The starting design was a 113-residue nanobody that found no reliable placement on its target, rubrerythrin from Thermasporomyces composti. All structures and binding outcomes described here were computed rather than measured.

Target sequence: MTVLGLSGLAGPGLAGCTTSSPDATPATKRPAAPVTTPPPPPPDPDLPVLSAAVESERHLLSLYTAALERLPDLRDDLEEFVRRHEEHLAALTALVGPEVDATAAGLATTAPSTTPPSRSETLAALVAAEKAAVTDRDKDLRAVQGADHARLLAVIGACEATHVVALDELVEKL

Starting nanobody: DVQLVESGGGLVQPGGSLRLSCAASESYFGPYMMAWYRQGPGEQRELVAVITSSGTTNYADSVKGRFTISRDNAKNMVYLLMSNLRPEDTAVYYCNRYIPGPWGQGTQVTVSS

Computed backbone of the complex, before any changes:
């Protein structure tokens, strides 16, 4: 029996709108409408996935930064990949907020190595990282509930896949 | 090696404005996303604003609408225009790449009534 009303979920309401109405023609001054703040919306269930994607993009940028510090002659070859990862990160951090991103305790930094990698090892590490990112973006887009979030993750993954191809071509040219 | 230098800090009244500047070496500035961080007394360093090499920006919620980050790629400069300053904005402000390298000395901003 089915007394459990399935009354529609009360989502976060529209209540709490601030209104001002200055147009009282003949009357005494009306007080401003009371301001009711709506309750905070529930946490977006996609935020953990999006935050992990932020960390993935930060990791990729850290690898490119290390590569360019070791091999500055690759700047012209790699800078477009850096720009694309920057735009990925900016799009993701617009959704999760840069404060989440700034917890320095989790930020991967390359420890100074006693044995610097060769050029080919450096490029191979970039390729491997881009391939892993493609796999992770595919998992991420299947895990998120928001269609716009899935779309963004899919575009990022496609871009990362083009980086794999482009980096492989760069390796063969060098 | 000095790779970046922050400047433009000072003492300002609540509601005031300051413009911070960051001069970076070419190799440190590069194609990189740049950022401003701050560290208040007894606090951890926190990210304030970021800007991509193409000019896309994001801000911490605490400063959104009051602070504006910008960059001049030809001069290897990053700026932070701070408006409507509050006492809680008091901190040492640091510029760095978004993926940080060695930190500079920072520039002190003090907002005091």
């Amino acid at each position: 029996m089915t007394v459990l009303g399935l009354s529609g979920l009360a989502g976060p309401g529209l209540a709490g709108c601030t209104t001002s109405s200055p147009d009282a023609t003949p009357a005494t001054k009306r007080p401003a409408a009371p301001v009711t703040t709506p309750p905070p919306p529930p946490p977006d269930p996609d935020l953990p996935v999006l935050s992990a994607a932020v960390e993935s993009e930060r990791h990729l940028l850290s690898l490119y930064t290390a590569a360019l510090e070791r091999l500055p002659d690759l700047r012209d070859d790699l800078e477009e990949f850096v720009r694309r990862h920057e735009e990925h990160l900016a799009a993701l951090t617009a959704l999760v907020g840069p404060e989440v991103d700034a917890t320095a305790a989790g930020l991967a930094t390359t420890a100074p190595s006693t044995t610097p990698p060769s050029r080919s090892e450096t490029l191979a590490a970039l390729v491997a990282a881009e391939k892993a990112a493609v796999t992770d973006r595919d998992k991420d887009l299947r895990a998120v509930q928001g269609a716009d979030h899935a779309r963004l993750l899919a575009v990022i993954g496609a871009c990362e896949a083009t980086h794999v191809v482009a980096l492989d071509e760069l390796v063969e040219k060098l | 090696d000095v790779q970046l230098v922050e400047s433009g800090g000072g003492l300002v009244q609540p509601g005031g404005s300051l413009r911070l500047s960051c001069a970076a070496s070419e190799s440190y500035f590069g194609p990189y996303m740049m950022a401003w961080y701050r560290q208040g007394p007894g606090e951890q360093r926190e990210l304030v604003a970021v800007i991509t090499s193409s000019g896309t920006t994001n801000y911490a919620d605490s400063v959104k609408g009051r602070f504006t980050i910008s960059r001049d790629n030809a001069k290897n400069m990053v700026y932070l225009l701070m408006s409507n300053l509050r006492p809680e904005d008091t901190a040492v402000y640091y510029c760095n790449r978004y993926i940080p390298g060695p930190w500079g000395q920072g520039t002190q901003v003090t907002v005091s009534s």

Residues are numbered sequentially along each chain, not by an antibody scheme.

## Variant 1: position 98

The variant with Y to S at position 98 was predicted to bind worse than the start. The mutation swapped a broad aromatic side chain in CDR3 for a small polar one. Lost packing surface was a plausible cause, but neither design had dependable contacts to compare. The start remained the running best.

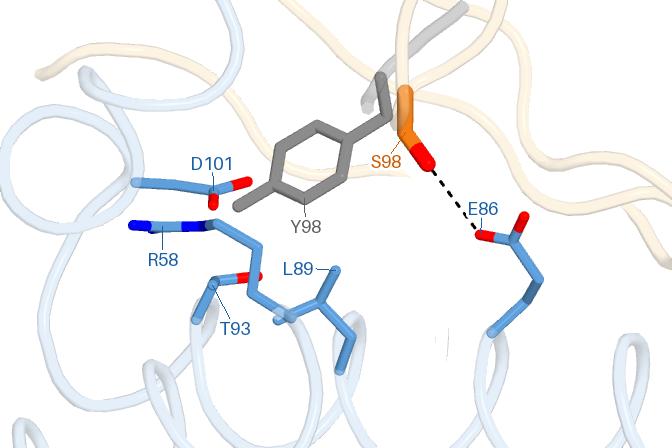
Y to S at position 98, with the old side chain gray, the new one orange, and target R58, E86, L89, T93 and D101 blue. Dashes in these pictures mark polar contacts in a single prediction; the discussion ignores those that don't recur across predictions.

## Variant 2: positions 58, 97 and 100

With N to V at position 58, R to L at position 97 and P to I at position 100, the nanobody was a worse predicted binder than the running best. These mutations put branched hydrophobic side chains into CDR2 and CDR3. No settled placement emerged to explain the loss, and none was kept.

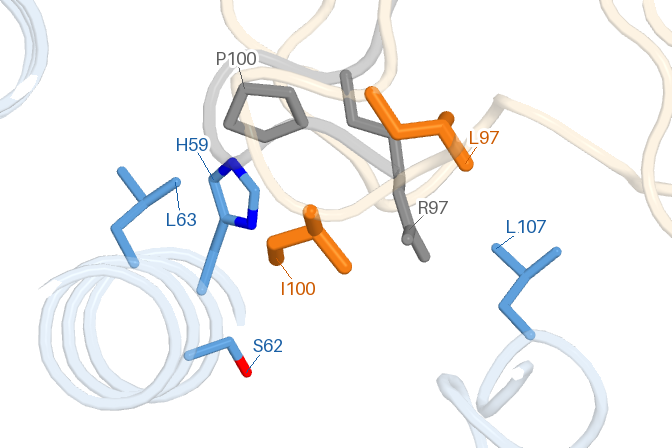
P to I at position 100 and R to L at position 97 near target H59, S62, L63 and L107, with the old binder laid onto the new pose.

## Variant 3: position 28

Y to F at position 28 made for a better predicted binder, which became the running best. The mutation removed only a hydroxyl from CDR1, and F28 had no consistent contact with the target, so the contacts did not explain the gain. The nanobody now had a definite position, however, with all three CDRs against the target's helices.

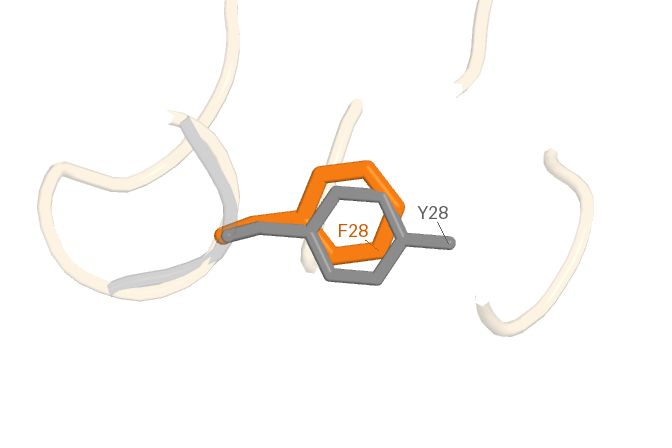
Y to F at position 28, with no target residue near enough to draw.

## Variant 4: positions 32, 97 and 99

After Y to H at position 32, R to G at position 97 and I to G at position 99, modelled binding was far worse. In the running best, Y32 lay against target T65 and L68, R97 formed a salt bridge with target E69, and I99 met target R58, L61 and S62. Glycine could supply neither the charge nor the packing, which probably contributed. The variant had no reliable placement and was dropped.

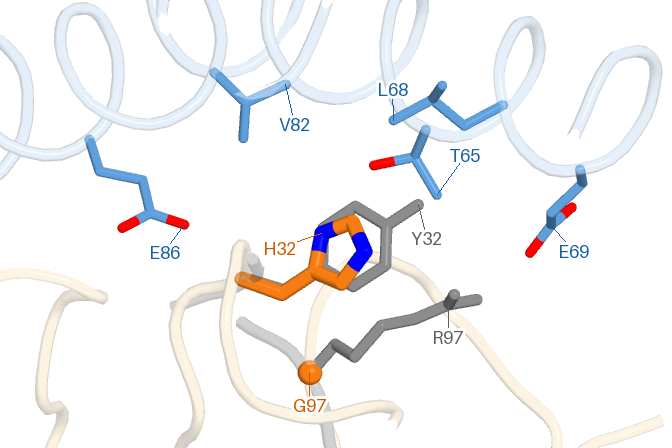
Y to H at position 32 and R to G at position 97, laid onto the earlier pose beside target T65, L68, E69, V82 and E86.

## Variant 5: positions 33, 54 and 98

With M to I at position 33, S to Y at position 54 and Y to W at position 98, the predicted interaction lost a great deal of strength. M33 had rested on target E86 and hydrogen-bonded to it through the binder's backbone, S54 had bonded to target E87, and Y98 had lain against target R58 and L89. The bulkier or branched replacements may have crowded these sites, but the placement was too uncertain to tell. None was kept.

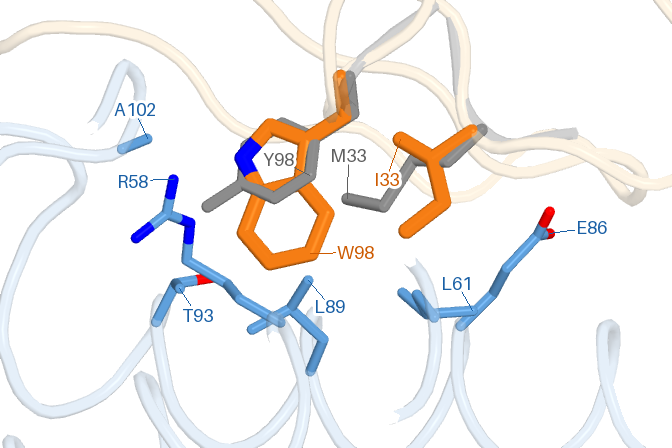
Y to W at position 98 and M to I at position 33, laid onto the earlier pose near target R58, L61, E86, L89 and T93.

## Variant 6: position 99

Judged against the running best, I to V at position 99 diminished predicted binding and was rejected. Valine is one carbon smaller and may have fitted less snugly against target R58, L61 and S62 in this background. Even this small trim left the nanobody without a settled position.

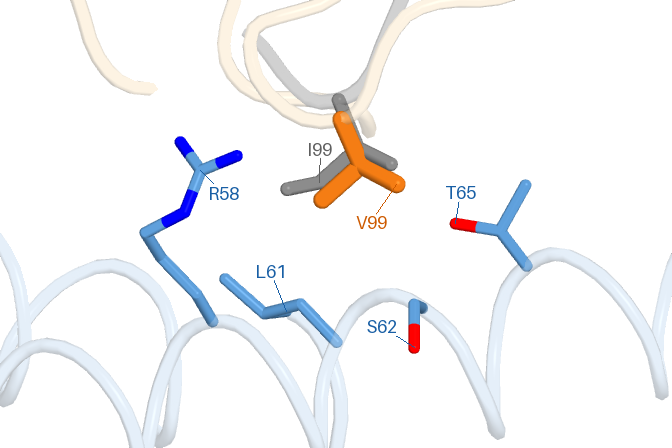
I to V at position 99 beside target R58, L61, S62 and T65.

## Variant 7: positions 26, 31 and 53

The variant with E to Q at position 26, P to D at position 31 and S to T at position 53 was predicted to bind far worse. E26 had grazed target R75, P31 had rested on target E79, and S53 had hydrogen-bonded to target E86 through both backbone and side chain. An aspartate facing target E79 could have been repelled, though no mutation was isolated. The variant lost its clear placement and was discarded.

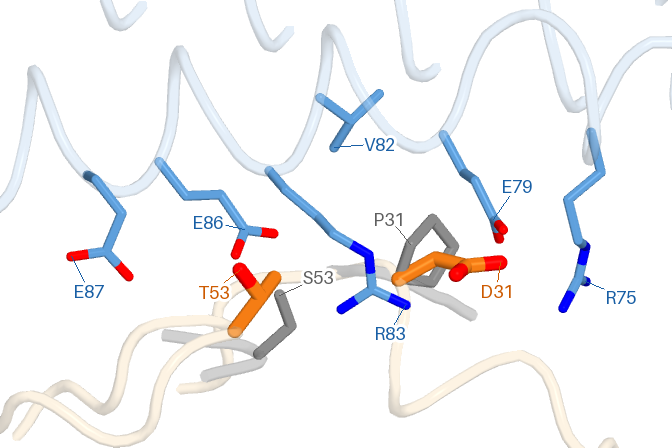
P to D at position 31 and S to T at position 53, laid onto the earlier pose near target R75, E79, E86 and E87.

## Variant 8: positions 54 and 99

With S to H at position 54 and I to T at position 99, the nanobody was a far worse predicted binder, and the running best stood. Histidine may have been too large to preserve serine's hydrogen bond to target E87, while threonine brought a polar group to a position that had packed against target L61. No trustworthy complex was available to check either idea.

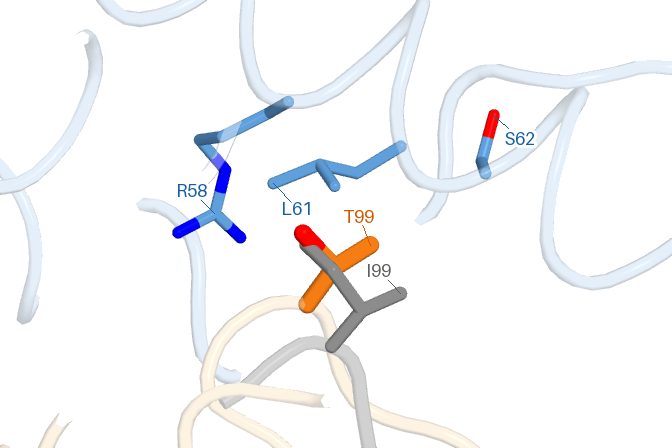
I to T at position 99 beside target R58, L61 and S62.

## Variant 9: positions 27, 31 and 59

S to D at position 27, P to E at position 31 and Y to D at position 59 made for a far worse predicted binder. S27 and Y59 had only brushed target R75 and P98, respectively, whereas P31 had sat on target E79. Adding acids opposite a glutamate-rich surface may have caused repulsion. The placement became uncertain, and the mutations were dropped.

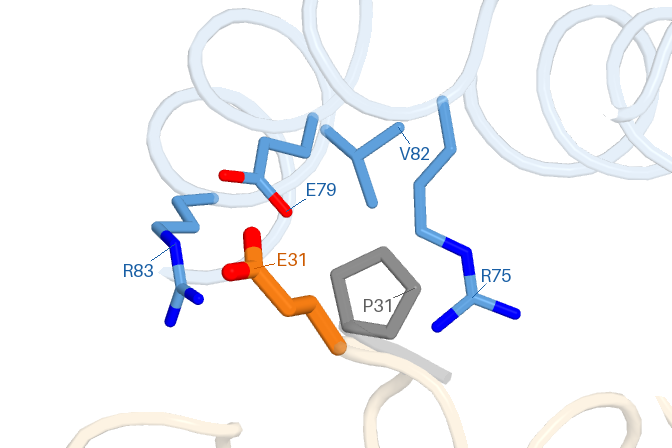
P to E at position 31, laid onto the earlier pose near target R75, E79, V82 and R83.

## Variant 10: positions 58 and 59

After N to D at position 58 and Y to A at position 59, computed binding was far worse than that of the running best. N58 had hydrogen-bonded to target T93 and the backbone of target A90, while Y59 had made only glancing contact. Aspartate lacks asparagine's donor group, and its charge may have suited this uncharged patch poorly. The variant did not dock convincingly and was set aside.

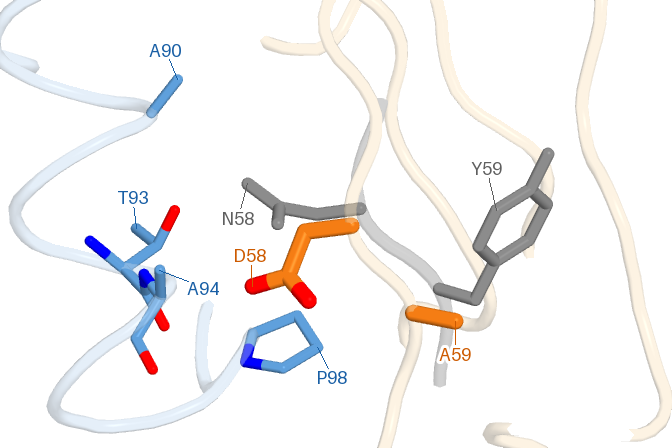
N to D at position 58 and Y to A at position 59 near target A90, T93, A94 and P98.

## Variant 11: positions 32, 57 and 99

With Y to F at position 32, T to A at position 57 and I to V at position 99, the predicted interaction became far stronger, and all three mutations were carried forward. F32 kept the packing against target T65 and L68 and added target V82, a nonpolar neighbour suited to a ring without a hydroxyl. Position 57 had no consistent contact before or after. V99 stayed on target L61 and S62, trading target R58 for T65.

Elsewhere, the backbone of binder Y98 gained a hydrogen bond to target R58, while binder T52 and T56 lost theirs to target E87. Since V99 alone had hurt, the benefit probably came from the other mutations or from the combination.

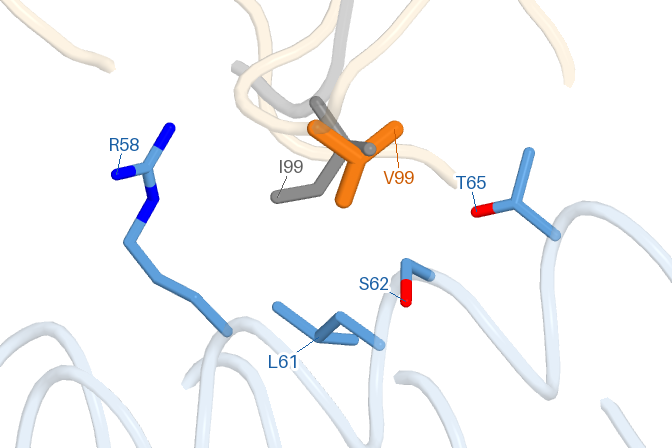
I to V at position 99 with target R58, L61, S62 and T65.

## Variant 12: positions 58, 59 and 99

Together, N to I at position 58, Y to M at position 59 and V to H at position 99 improved predicted binding, giving a new running best. I58 exchanged asparagine's hydrogen bonds for packing along target T93, A94, G97 and P98, a largely nonpolar stretch. M59, like the tyrosine, only skimmed target P98. H99 kept target L61 and reached R58, but left S62 and T65.

Binder Y98 also gained target V54 and T93, while binder P31 lost target E79 and binder F32 traded target L68 for E86. This variant alone could not show which mutation helped.

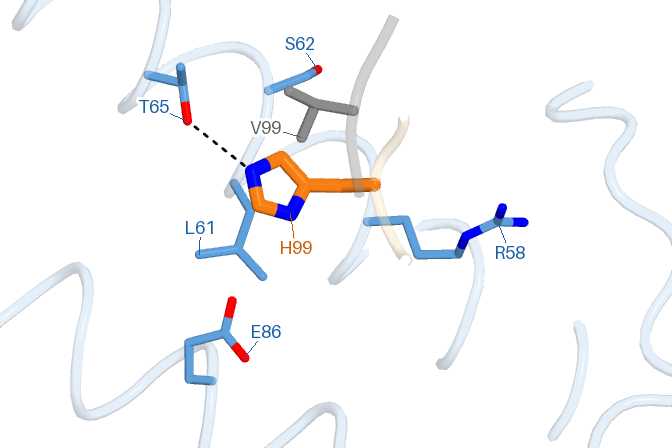
V to H at position 99 near target R58, L61, S62, T65 and E86.

## Variant 13: position 58

The variant with I to N at position 58 was predicted to bind worse, so I58 stayed. Asparagine recovered its hydrogen bonds to target T93 and the A90 backbone but gave up isoleucine's packing. The nanobody also shifted, moving its F32 off target V82 and E86 and onto L68. This single reversal suggested that nonpolar packing was worth more here than the hydrogen bonds.

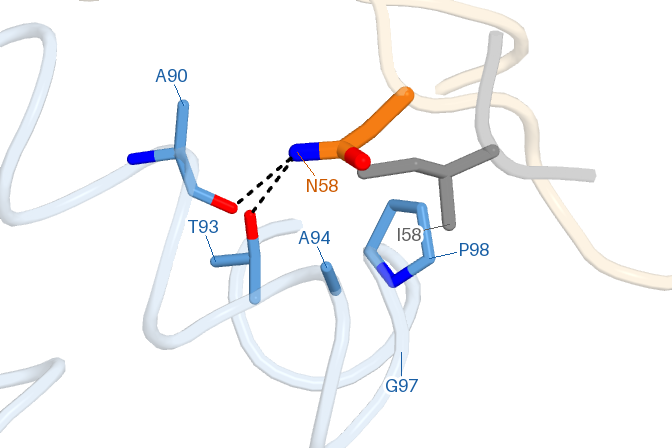
I to N at position 58 beside target A90, T93, A94, G97 and P98.

## Variant 14: positions 33 and 98

With M to F at position 33 and Y to I at position 98, the nanobody was a far worse predicted binder than the running best. M33 had packed against target L89 and A90, and Y98 had spanned target V54, R58, L89 and T93. Their backbones had bonded to target E86 and R58, respectively. A rigid ring may not have fitted where flexible methionine did, and isoleucine lacked tyrosine's reach. No reliable placement remained, and neither was kept.

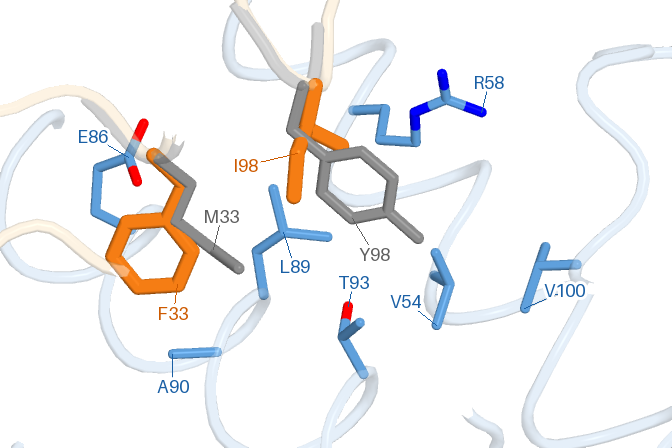
M to F at position 33 and Y to I at position 98, laid onto the earlier pose near target V54, R58, E86, L89, A90 and T93.

## Variant 15: positions 59 and 99

M to Y at position 59 and H to I at position 99 made for a better predicted binder, the new running best. Both restored starting residues. Y59 still only grazed target P98, while I99 lay against target L61 and S62. The nanobody shifted: its P31 gained target R75 and E79, its F32 moved from target V82 and E86 to L68, and its M33 lost target A90. Isoleucine's hydrophobic match with target L61 was a plausible contributor, though the mutations were not separated.

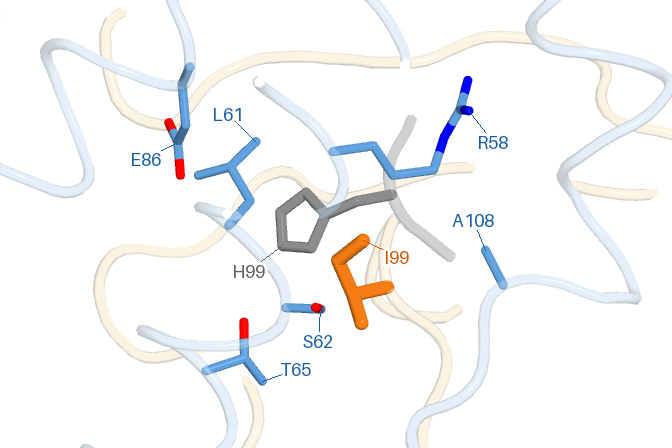
H to I at position 99 near target R58, L61, S62 and T65.

## Variant 16: positions 32, 58 and 98

After F to Y at position 32, I to L at position 58 and Y to R at position 98, modelled binding was worse, and the running best stood. Y32 gained a hydrogen bond to target T65 but left L68 for V82 and E86. L58 held target T93 while trading A90 for A94. R98 bonded to target T93 and, through its backbone, to target R58, but no longer packed against that like-charged residue.

The nanobody shifted, and its S53 lost the backbone hydrogen bond to target E86. The new polar contacts apparently did not repay what was disturbed.

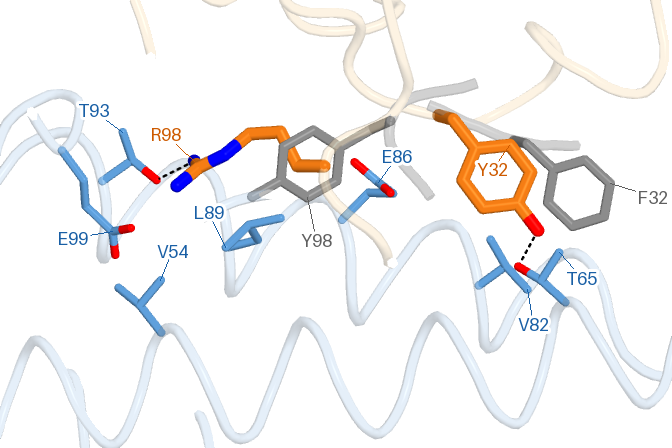
Y to R at position 98 and F to Y at position 32 near target V54, T65, V82, E86, L89 and T93.

## Variant 17: position 56

With T to D at position 56, the predicted interaction became far weaker, and the mutation was rejected. T56 had only brushed target A90, and D56 found no consistent partner. Binder P31 lost its packing against target R75, as did binder T52 against target E86. These modest changes hardly explained so large a loss, though repulsion from nearby target E87 may have contributed.

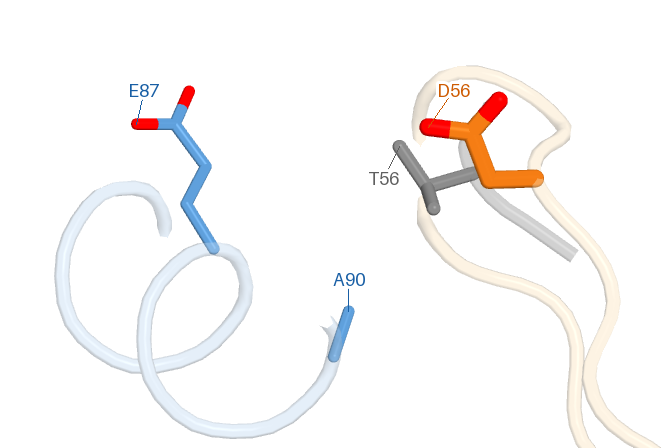
T to D at position 56 beside target E87 and A90.

## What this target wants from a binder

The best design overall was variant 15, predicted to bind far better than the start and with a confidently modelled interface. It carried Y to F at position 28, Y to F at position 32, T to A at position 57 and N to I at position 58.

Final sequence: DVQLVESGGGLVQPGGSLRLSCAASESFFGPFMMAWYRQGPGEQRELVAVITSSGTAIYADSVKGRFTISRDNAKNMVYLLMSNLRPEDTAVYYCNRYIPGPWGQGTQVTVSS

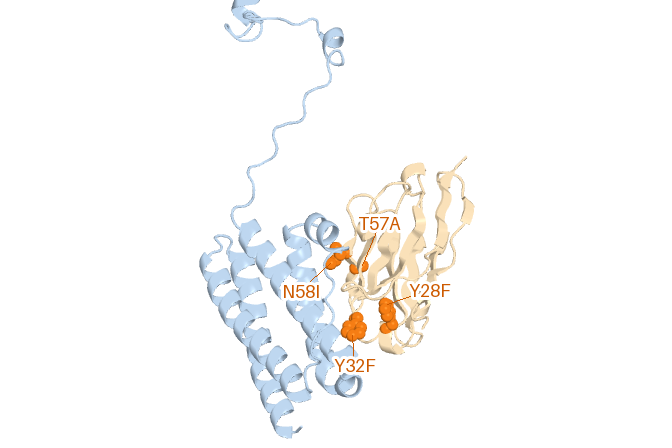
The final complex, with the target pale blue, the binder pale orange and side chains that differ from the start as orange spheres.

The predictions favored hydrophobic and aromatic side chains along the target's helices: isoleucine at binder position 58 against target A90 and T93, isoleucine at 99 against target L61 and S62, phenylalanine at 32 against target T65 and L68, and tyrosine at 98 against target R58 and L89. Single mutations supported I58, Y98 and I99, as well as F28 away from the contacts. F32 and A57 were favored only in combination.

Around these, the favored design kept compact P31 against target L68, R75 and E79, with flexible M33 and small S53 hydrogen-bonding to target E86 and T52 packed beside it. Binder E26 and R97 formed salt bridges with target R75 and E69, respectively.

The predictions disfavored new acids near the target's glutamates, most clearly at binder position 56 and possibly at 31. They also argued against shrinking 98 or 99, trading the packing at 58 for hydrogen bonds and, on the weaker evidence of combined mutations, adding bulk at 33, 53 or 54.